Mutating a minibinder against an SgcJ/EcaC family oxidoreductase

The target was an SgcJ/EcaC family oxidoreductase from Gammaproteobacteria, or possibly one domain of it: MAHSTQVYDAIVAADQAFMAAFHQGNAAAVADLYSRDGQFLQPNGGFVKGRQAIRDTFQAIMDMGAKEIRLAALEVEDYGDTAAEIGTYVLEGDGGQVLDQGKFMVLWHRENGQWRLYRDMINSSMPAH

The starting design was an 89-residue minibinder: MEYEDYFSDDPEARRNLVEEIRFALDFAIKMLERALASDSELFRAVVRENVEWVLDLAQDFMFNDPDAFSDEDFELFRQAEELLERLRR

A model of the two together, with the target as the first chain:
Amino acid sequence: MAHSTQVYDAIVAADQAFMAAFHQGNAAAVADLYSRDGQFLQPNGGFVKGRQAIRDTFQAIMDMGAKEIRLAALEVEDYGDTAAEIGTYVLEGDGGQVLDQGKFMVLWHRENGQWRLYRDMINSSMPAH
Amino acid sequence: MEYEDYFSDDPEARRNLVEEIRFALDFAIKMLERALASDSELFRAVVRENVEWVLDLAQDFMFNDPDAFSDEDFELFRQAEELLERLRR
């Protein structure tokens, strides 16, 4: 069995919390969803370590005009206190303009009963040119 | 950070680049191990695509500035390549 229904539902709920925090323009709340030593990788946008740097990164993304991010979990693999998720994202600005879209992979850690993003990587599906 | 910044003479930027590449390789290895243990073709495909980008990026930097990287960093790169090759089979 690739994953439990309970873990899948918890990860999807965490993705929903991420989207809600982003929609509110609350970069601090987005960063709080990561582990304290969480890391966020953007192949073209640099490598970000720790909640403060992650907060600053998402604040900058929002300041450039991003209004919503839509996340869709495709698969979740349950490894006990860790889980691996793959999914898709769409980043949108004013009027639903697509600013970026692609696939992500996340390693989740369960910390004090809550799932937090430990390692997060996105990979844009949009042409570089 | 732009690629031009990665090749600057600034010692802090070069140290940050080395740490970023090491982190990316470590993350790639972790995800490749999970994908190799998974029977989900979709999971395996998404991991493969993301790791291929990581390895291309790492190779570009490590071969353009090899003196900045340790033998251990190159071993991480080789490990990731081997795991990716296994995933492609």

The site lay mostly on the target's beta strands. Its nonpolar side chains included Leu41, Phe47, Ala84, Ile86, Met105, Leu107 and Met121, accompanied by polar and charged ones such as Gln39, Lys49, Glu75, Glu77, Lys103 and Asn123. The binder laid its second and third helices across this surface.

All structures and binding outcomes here came from computational predictions of the interface, and none was checked by experiment. Each variant was made from, and compared with, the best design up to that point, called the reference.

1. The first variant changed phenylalanine 43 to methionine in the binder's third helix, where the ring had rested against the target's Glu77, Ala84 and Ile86. Predicted binding was about the same, and the starting design remained the reference. Methionine reached the same residues, which suggested that a flexible nonpolar chain could cover this patch about as well as an aromatic ring.

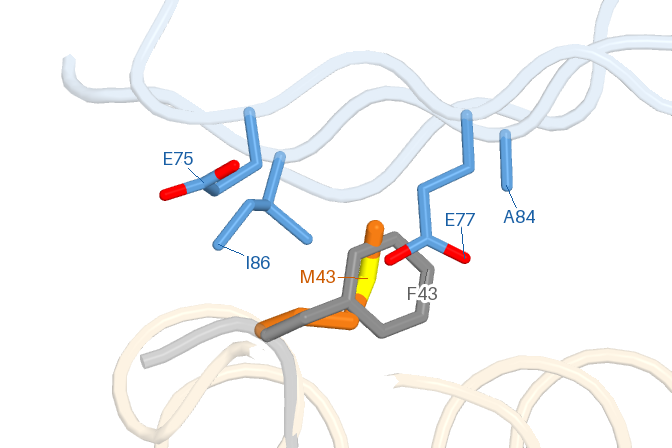
Phenylalanine 43 to methionine, with the old side chain in gray, the new one in orange and the target's Glu75, Glu77, Ala84 and Ile86 in blue. Here and below, any dashes link polar atoms that lie close in one sampled model; only those that persist from model to model count as bonds in the text.

2. Two mutations came together in the third helix, tryptophan 53 to glutamate and leucine 57 to phenylalanine. The tryptophan had touched the target's Pro43 and Asn123, and the leucine its Phe47. The result was a large predicted gain, and both mutations entered the reference. Glu53 kept only the contact with Pro43, while Phe57 still met Phe47. Elsewhere, binder Glu20 gained a backbone hydrogen bond to target Gln39, binder Asn50 gained a hydrogen bond to target Asn123, and binder Phe23 lost touch with Gln39. Removing the bulky tryptophan may have let the helices settle more favorably, or the new ring may have suited Phe47, but this variant alone could not separate the two effects.

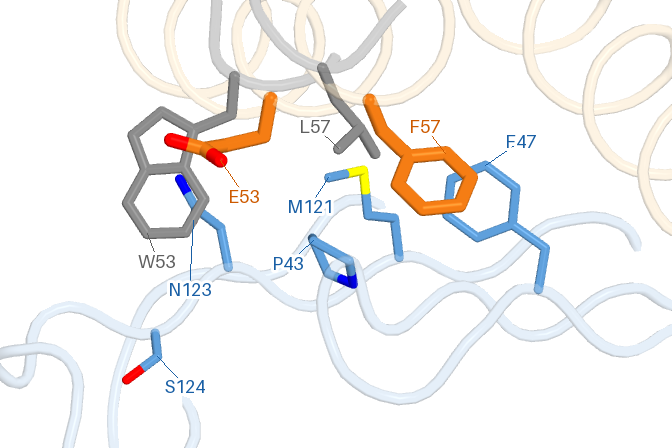
Tryptophan 53 to glutamate and leucine 57 to phenylalanine, with the target's Pro43, Phe47, Met121, Asn123 and Ser124.

3. In the second helix, the next mutation was phenylalanine 23 to tyrosine, at a ring that leaned on the target's Lys49. This variant was a poorer predicted binder and was set aside. Tyrosine kept Lys49 and also reached target Gln39, but binder Glu20 lost its backbone hydrogen bond to that residue. Binder Phe27 and Lys30 also came away from target Leu41 and Leu107, respectively. The added hydroxyl may have crowded Gln39 and shifted the helix.

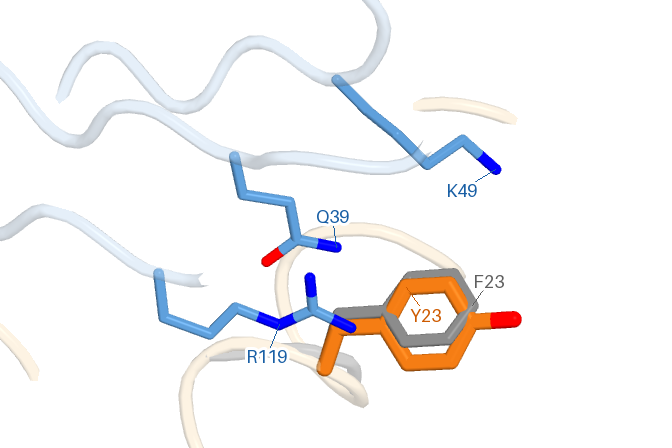
Phenylalanine 23 to tyrosine, beside the target's Gln39, Lys49 and Arg119.

4. This variant changed alanine 58 to isoleucine, at a third-helix position that had made no consistent contact with the target. The mutation was predicted to strengthen binding and was carried forward. Ile58 reached the target's Phe47, and binder Glu53 picked up a contact with target Asn123. The larger nonpolar side chain probably covered a part of the Phe47 ring that alanine's methyl group was too short to reach.

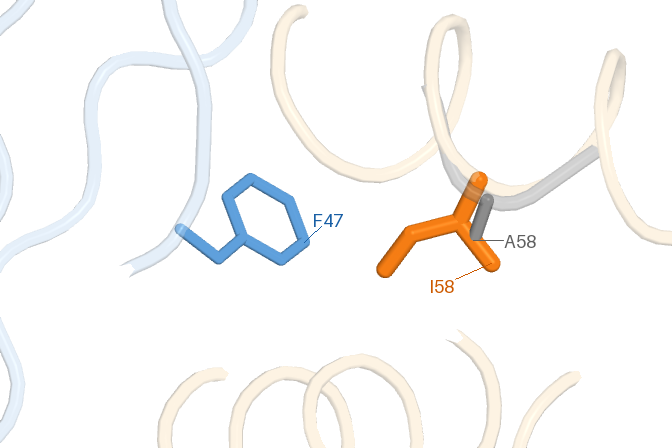
Alanine 58 to isoleucine, with the target's Phe47.

5. Glutamate 20 to aspartate, in the second helix, was paired with leucine 42 to glutamine, in the third. Glu20 had formed hydrogen bonds with the target's Gln39 and lain against its Phe47 and Lys49, while Leu42 had touched its Leu74, Glu75 and Ile86. A large predicted loss followed, and neither mutation was kept. Asp20 retained only the backbone hydrogen bond to Gln39 and the contact with Phe47, and Gln42 touched only Leu74. Shortening one side chain and making the other polar plausibly loosened both ends of the interface, although the share due to each was unknown.

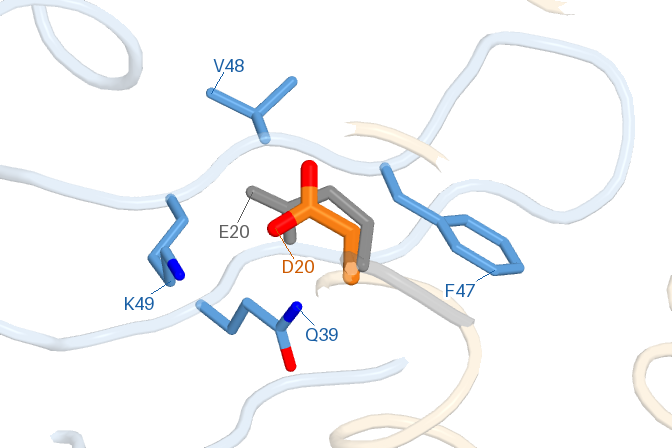
Glutamate 20 to aspartate, with the target's Gln39, Phe47, Val48 and Lys49.

6. The mutation of valine 54 to leucine lengthened a third-helix side chain that sat against the target's Phe47 and Met121. The variant was a better predicted binder and became the reference. Leucine kept both partners and extended to target Leu41. Binder Val51 also gained a contact with target Met105, although binder Leu42 lost one with target Glu75. The extra carbon probably filled spare room in the nonpolar middle of the site.

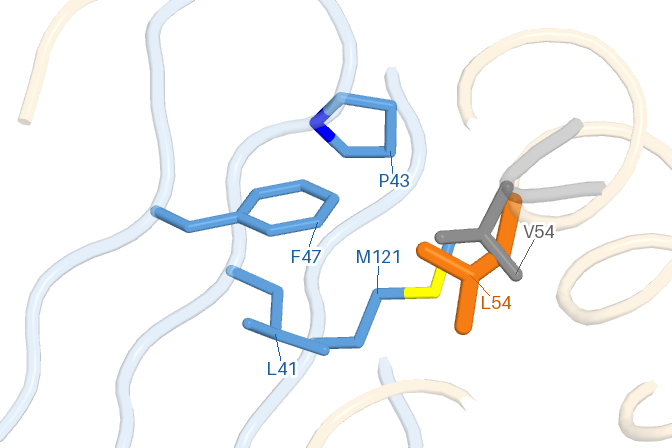
Valine 54 to leucine, among the target's Leu41, Pro43, Phe47 and Met121.

7. Also in the third helix, valine 46 to isoleucine added a carbon to a side chain that touched the target's Ile86 and Lys103. It was predicted to weaken binding, so valine stayed. Isoleucine found no new partner, while binder Asn50 lost its hydrogen bond to the backbone of Lys103 and binder Phe57 lost contact with target Pro43. Valine may already have filled the available room, so that extra bulk nudged the helix away.

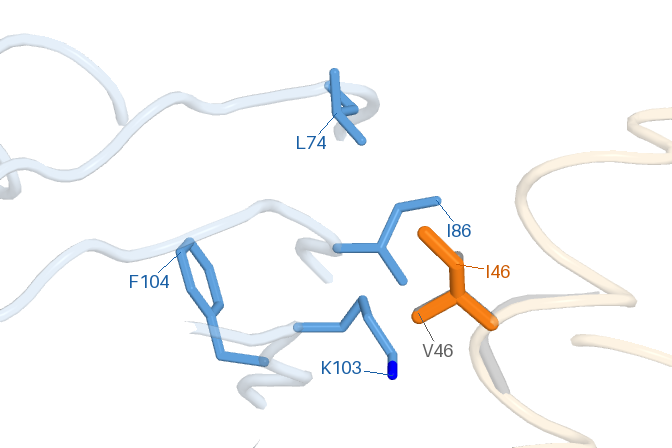
Valine 46 to isoleucine, with the target's Leu74, Ile86, Lys103 and Phe104.

8. This variant changed glutamate 20 to asparagine. In the reference, Glu20 made a backbone hydrogen bond to the target's Gln39 and lay along its Phe47, Val48 and Lys49. There was no clear predicted change, and the reference stood. Asparagine kept the backbone bond and Phe47, gave up Val48 and Lys49, and added a hydrogen bond to Gln39, while binder Tyr6 reached target Gly46. These exchanges may have balanced out, and a negative charge did not appear necessary here.

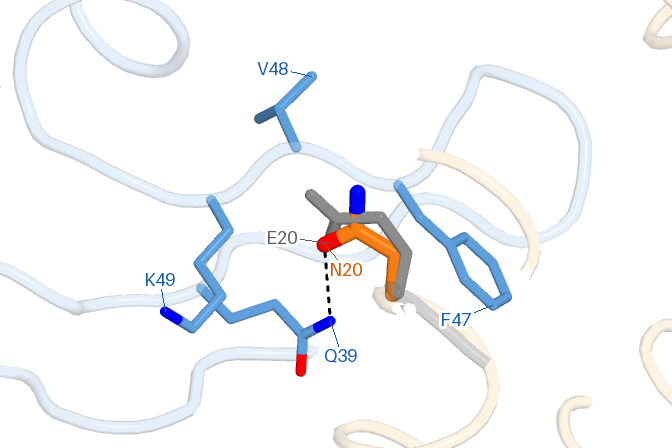
Glutamate 20 to asparagine, beside the target's Gln39, Phe47, Val48 and Lys49.

9. The next mutation was methionine 31 to tryptophan in the second helix, where methionine had nestled among the target's Ala84, Met105 and Leu107. The variant was a far poorer predicted binder and was dropped. Tryptophan kept Ala84 and Met105 but traded Leu107 for Ile86, and binder Arg34 gained a hydrogen bond to target Tyr79. Earlier in the helix, the binder lost the backbone bond from Glu20 to target Gln39, along with the contacts of Ile21 with target Phe47 and of Ala24 with target Leu41. The rigid indole was probably too large for this space and levered the helix out of position.

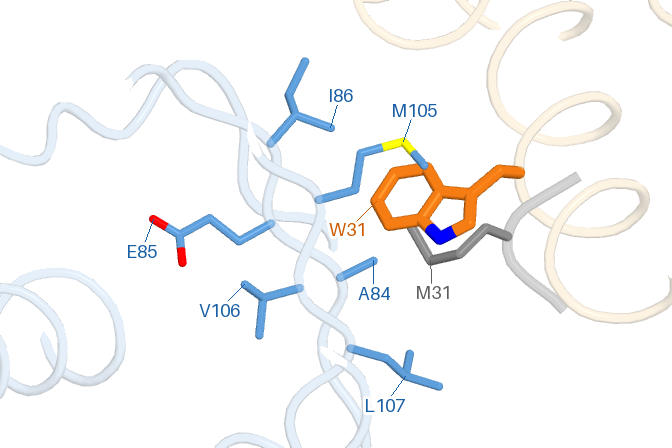
Methionine 31 to tryptophan, with target residues including Ala84, Ile86, Met105 and Leu107.

10. Phenylalanine 23 to leucine replaced the binder ring that rested on the target's Lys49. Predicted binding held about level, and phenylalanine was retained. Leucine made the same contact, so an aromatic ring seemed dispensable. This also fitted the idea that the hydroxyl had been the trouble with tyrosine.

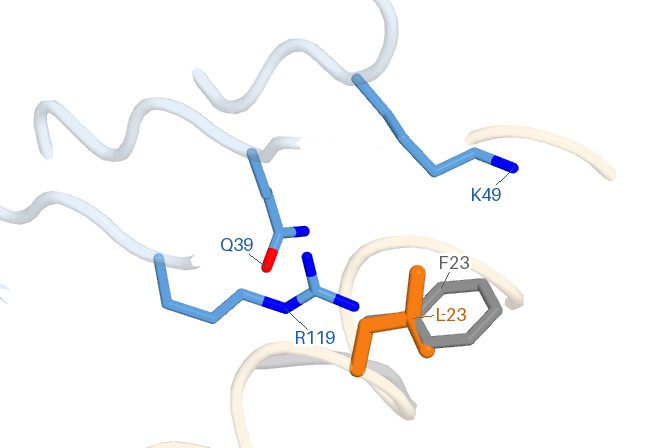
Phenylalanine 23 to leucine, near the target's Gln39, Lys49 and Arg119.

11. In the third helix, asparagine 50 to aspartate swapped an amide for a carboxylate of similar size. Asn50 had formed hydrogen bonds with the target's Asn123 and the backbone of its Lys103, and had touched its Met105, Met121 and Asn123. The outcome was a predicted loss, leaving the reference unchanged. Aspartate kept everything except the bond to Lys103. Elsewhere, binder Leu42 gained contacts with target Glu75 and Ile86, and binder Glu53 left target Pro43. Asparagine can donate a hydrogen bond to a backbone carbonyl and charged aspartate cannot, which likely contributed, as did placing a charge beside the methionines.

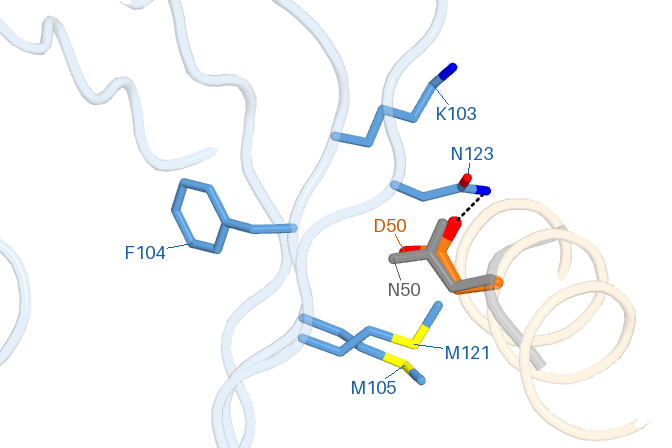
Asparagine 50 to aspartate, with the target's Lys103, Phe104, Met105, Met121 and Asn123.

12. Phenylalanine 57 to leucine restored the binder's starting residue at a position that now touched the target's Pro43 and Phe47. The variant was a comparable predicted binder, and Phe57 stayed in the reference. Leucine met the same partners, although binder Phe27 lost contact with target Met121. This pointed to tryptophan 53 to glutamate as the main source of the predicted gain in variant 2, with the caution that neighboring positions 54 and 58 had since changed.

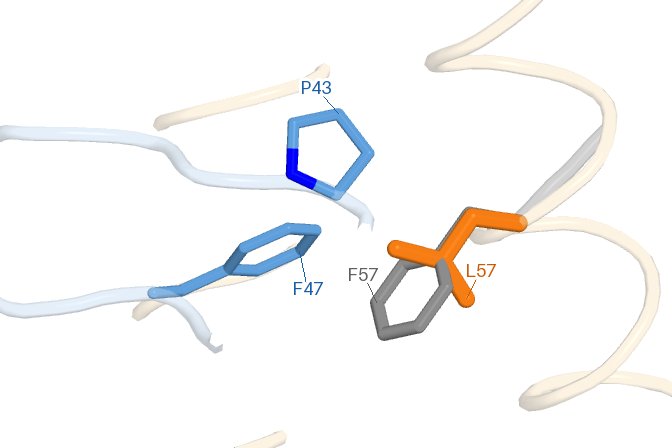
Phenylalanine 57 to leucine, beside the target's Pro43 and Phe47.

13. Arginine 34 to leucine, in the second helix, was combined with valine 46 to isoleucine. Arg34 had lain against the target's Tyr79 and Leu107, and Val46 against its Ile86 and Lys103. Together they left predicted binding about the same, and neither was adopted. Leu34 touched only Tyr79, and Ile46 kept valine's partners. Binder Asn50 again lost its bond to the Lys103 backbone, and binder Phe27 came away from target Met121. Since Ile46 alone had been a predicted loss, Leu34 may have compensated, but the contacts did not show how.

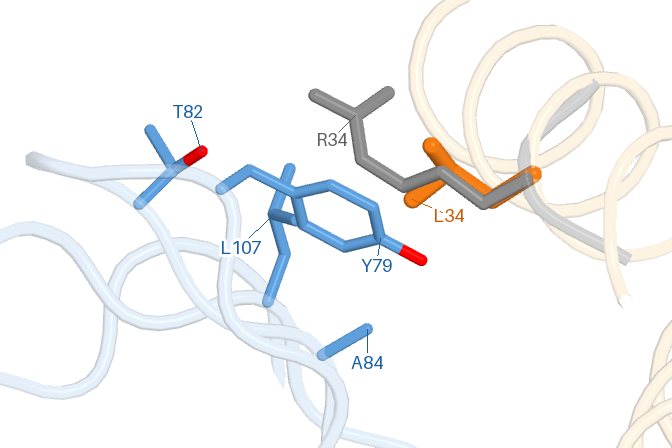
Arginine 34 to leucine, with the target's Tyr79, Thr82, Ala84 and Leu107.

14. Glutamate 20 to lysine reversed the charge of the binder residue that bonded to the target's Gln39 and ran along its Phe47, Val48 and Lys49. The mutation was predicted to weaken binding and was not kept. Lysine held the backbone bond to Gln39 and the contact with Phe47, but lost Val48 and Lys49. Binder Asn50 lost its bond to the target's Lys103 backbone and binder Glu53 left target Pro43, while binder Leu42 gained target Ile86. Neutral asparagine had also given up Val48 and Lys49 without a predicted cost, so repulsion from the positive Lys49 was a plausible cause.

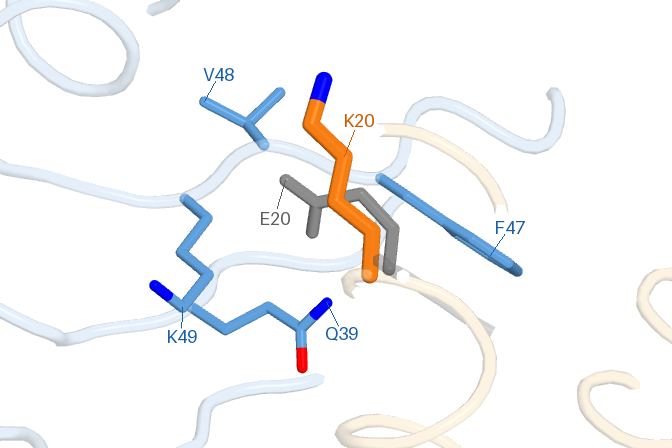
Glutamate 20 to lysine, with the target's Gln39, Phe47, Val48 and Lys49.

15. This variant joined methionine 1 to valine, in the binder's opening loop, with glutamate 20 to asparagine. Met1 had shared a backbone-to-backbone hydrogen bond with the target's Phe47, and Glu20 had engaged its Gln39, Phe47, Val48 and Lys49. Neither a predicted gain nor a loss emerged, so the reference stood. Val1 made no lasting contact. Asn20 lost Val48 and Lys49 but kept the other contacts, adding hydrogen bonds to Gln39 and the backbone of Phe47. Those bonds may have offset the release of the terminus, or the terminal bond may have mattered little.

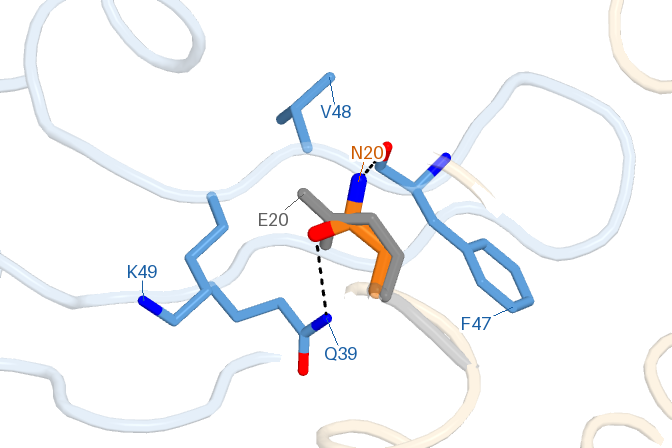
Glutamate 20 to asparagine in the paired variant, with the target's Gln39, Phe47, Val48 and Lys49.

16. In the same loop, glutamate 2 to serine shortened a side chain that had only grazed the target's Gly45 and Gly46. Predicted binding was essentially unchanged, and glutamate remained. Serine merely brushed target Asn44, so the position probably lay too far out on the rim to matter much.

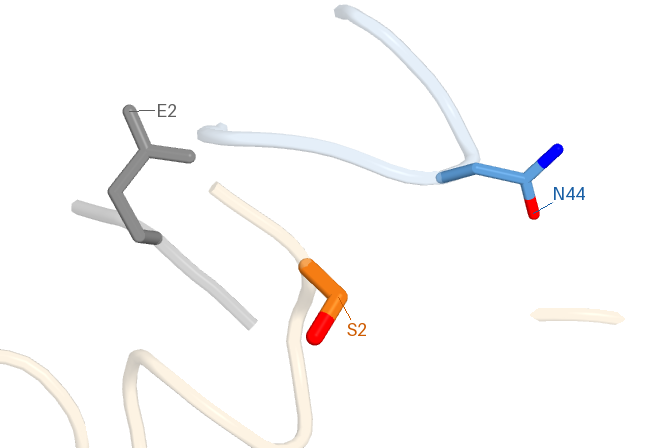
Glutamate 2 to serine near the target's Asn44, with the old binder superimposed on the new pose.

The best design overall was variant 6, which carried tryptophan 53 to glutamate, valine 54 to leucine, leucine 57 to phenylalanine and alanine 58 to isoleucine. It was a far better predicted binder than the starting design, and its interface was modelled with confidence.

Its sequence was: MEYEDYFSDDPEARRNLVEEIRFALDFAIKMLERALASDSELFRAVVRENVEELLDFIQDFMFNDPDAFSDEDFELFRQAEELLERLRR

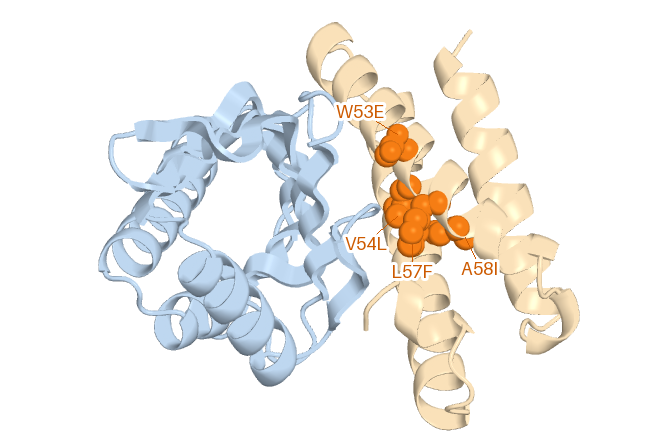
The whole final complex, with the target in pale blue, the binder in pale orange and the side chains that differ from the start as orange spheres.

Against this target, the predictions favored nonpolar side chains sized closely to the surface of the strands. The binder's Ala24, Phe27, Met31, Val51 and Leu54 covered the central patch of target Leu41, Met105, Leu107 and Met121, while its Ile21, Leu54, Phe57 and Ile58 gathered around target Phe47. Larger aliphatic residues were favored at binder positions 54 and 58, where they reached new partners. Positions 23, 43 and 57 accepted a nonaromatic, nonpolar replacement. At the far end, binder Leu42 rested on target Leu74, and binder Ser38 and Ser40, which were never varied, formed hydrogen bonds with target Glu77 and Glu75.

Among the binder's polar positions, the predictions favored asparagine at 50, bridging the target's Lys103 backbone and Asn123, glutamate or asparagine at 20 beside target Gln39, and probably glutamate over tryptophan at 53. They disfavored tryptophan at 31, isoleucine on its own at 46, tyrosine at 23, aspartate at 50, lysine at 20, and the pairing of aspartate at 20 with glutamine at 42. Added bulk was favored where it reached more nonpolar surface while leaving the hydrogen bonds to the target's Gln39, Lys103 and Asn123 in place.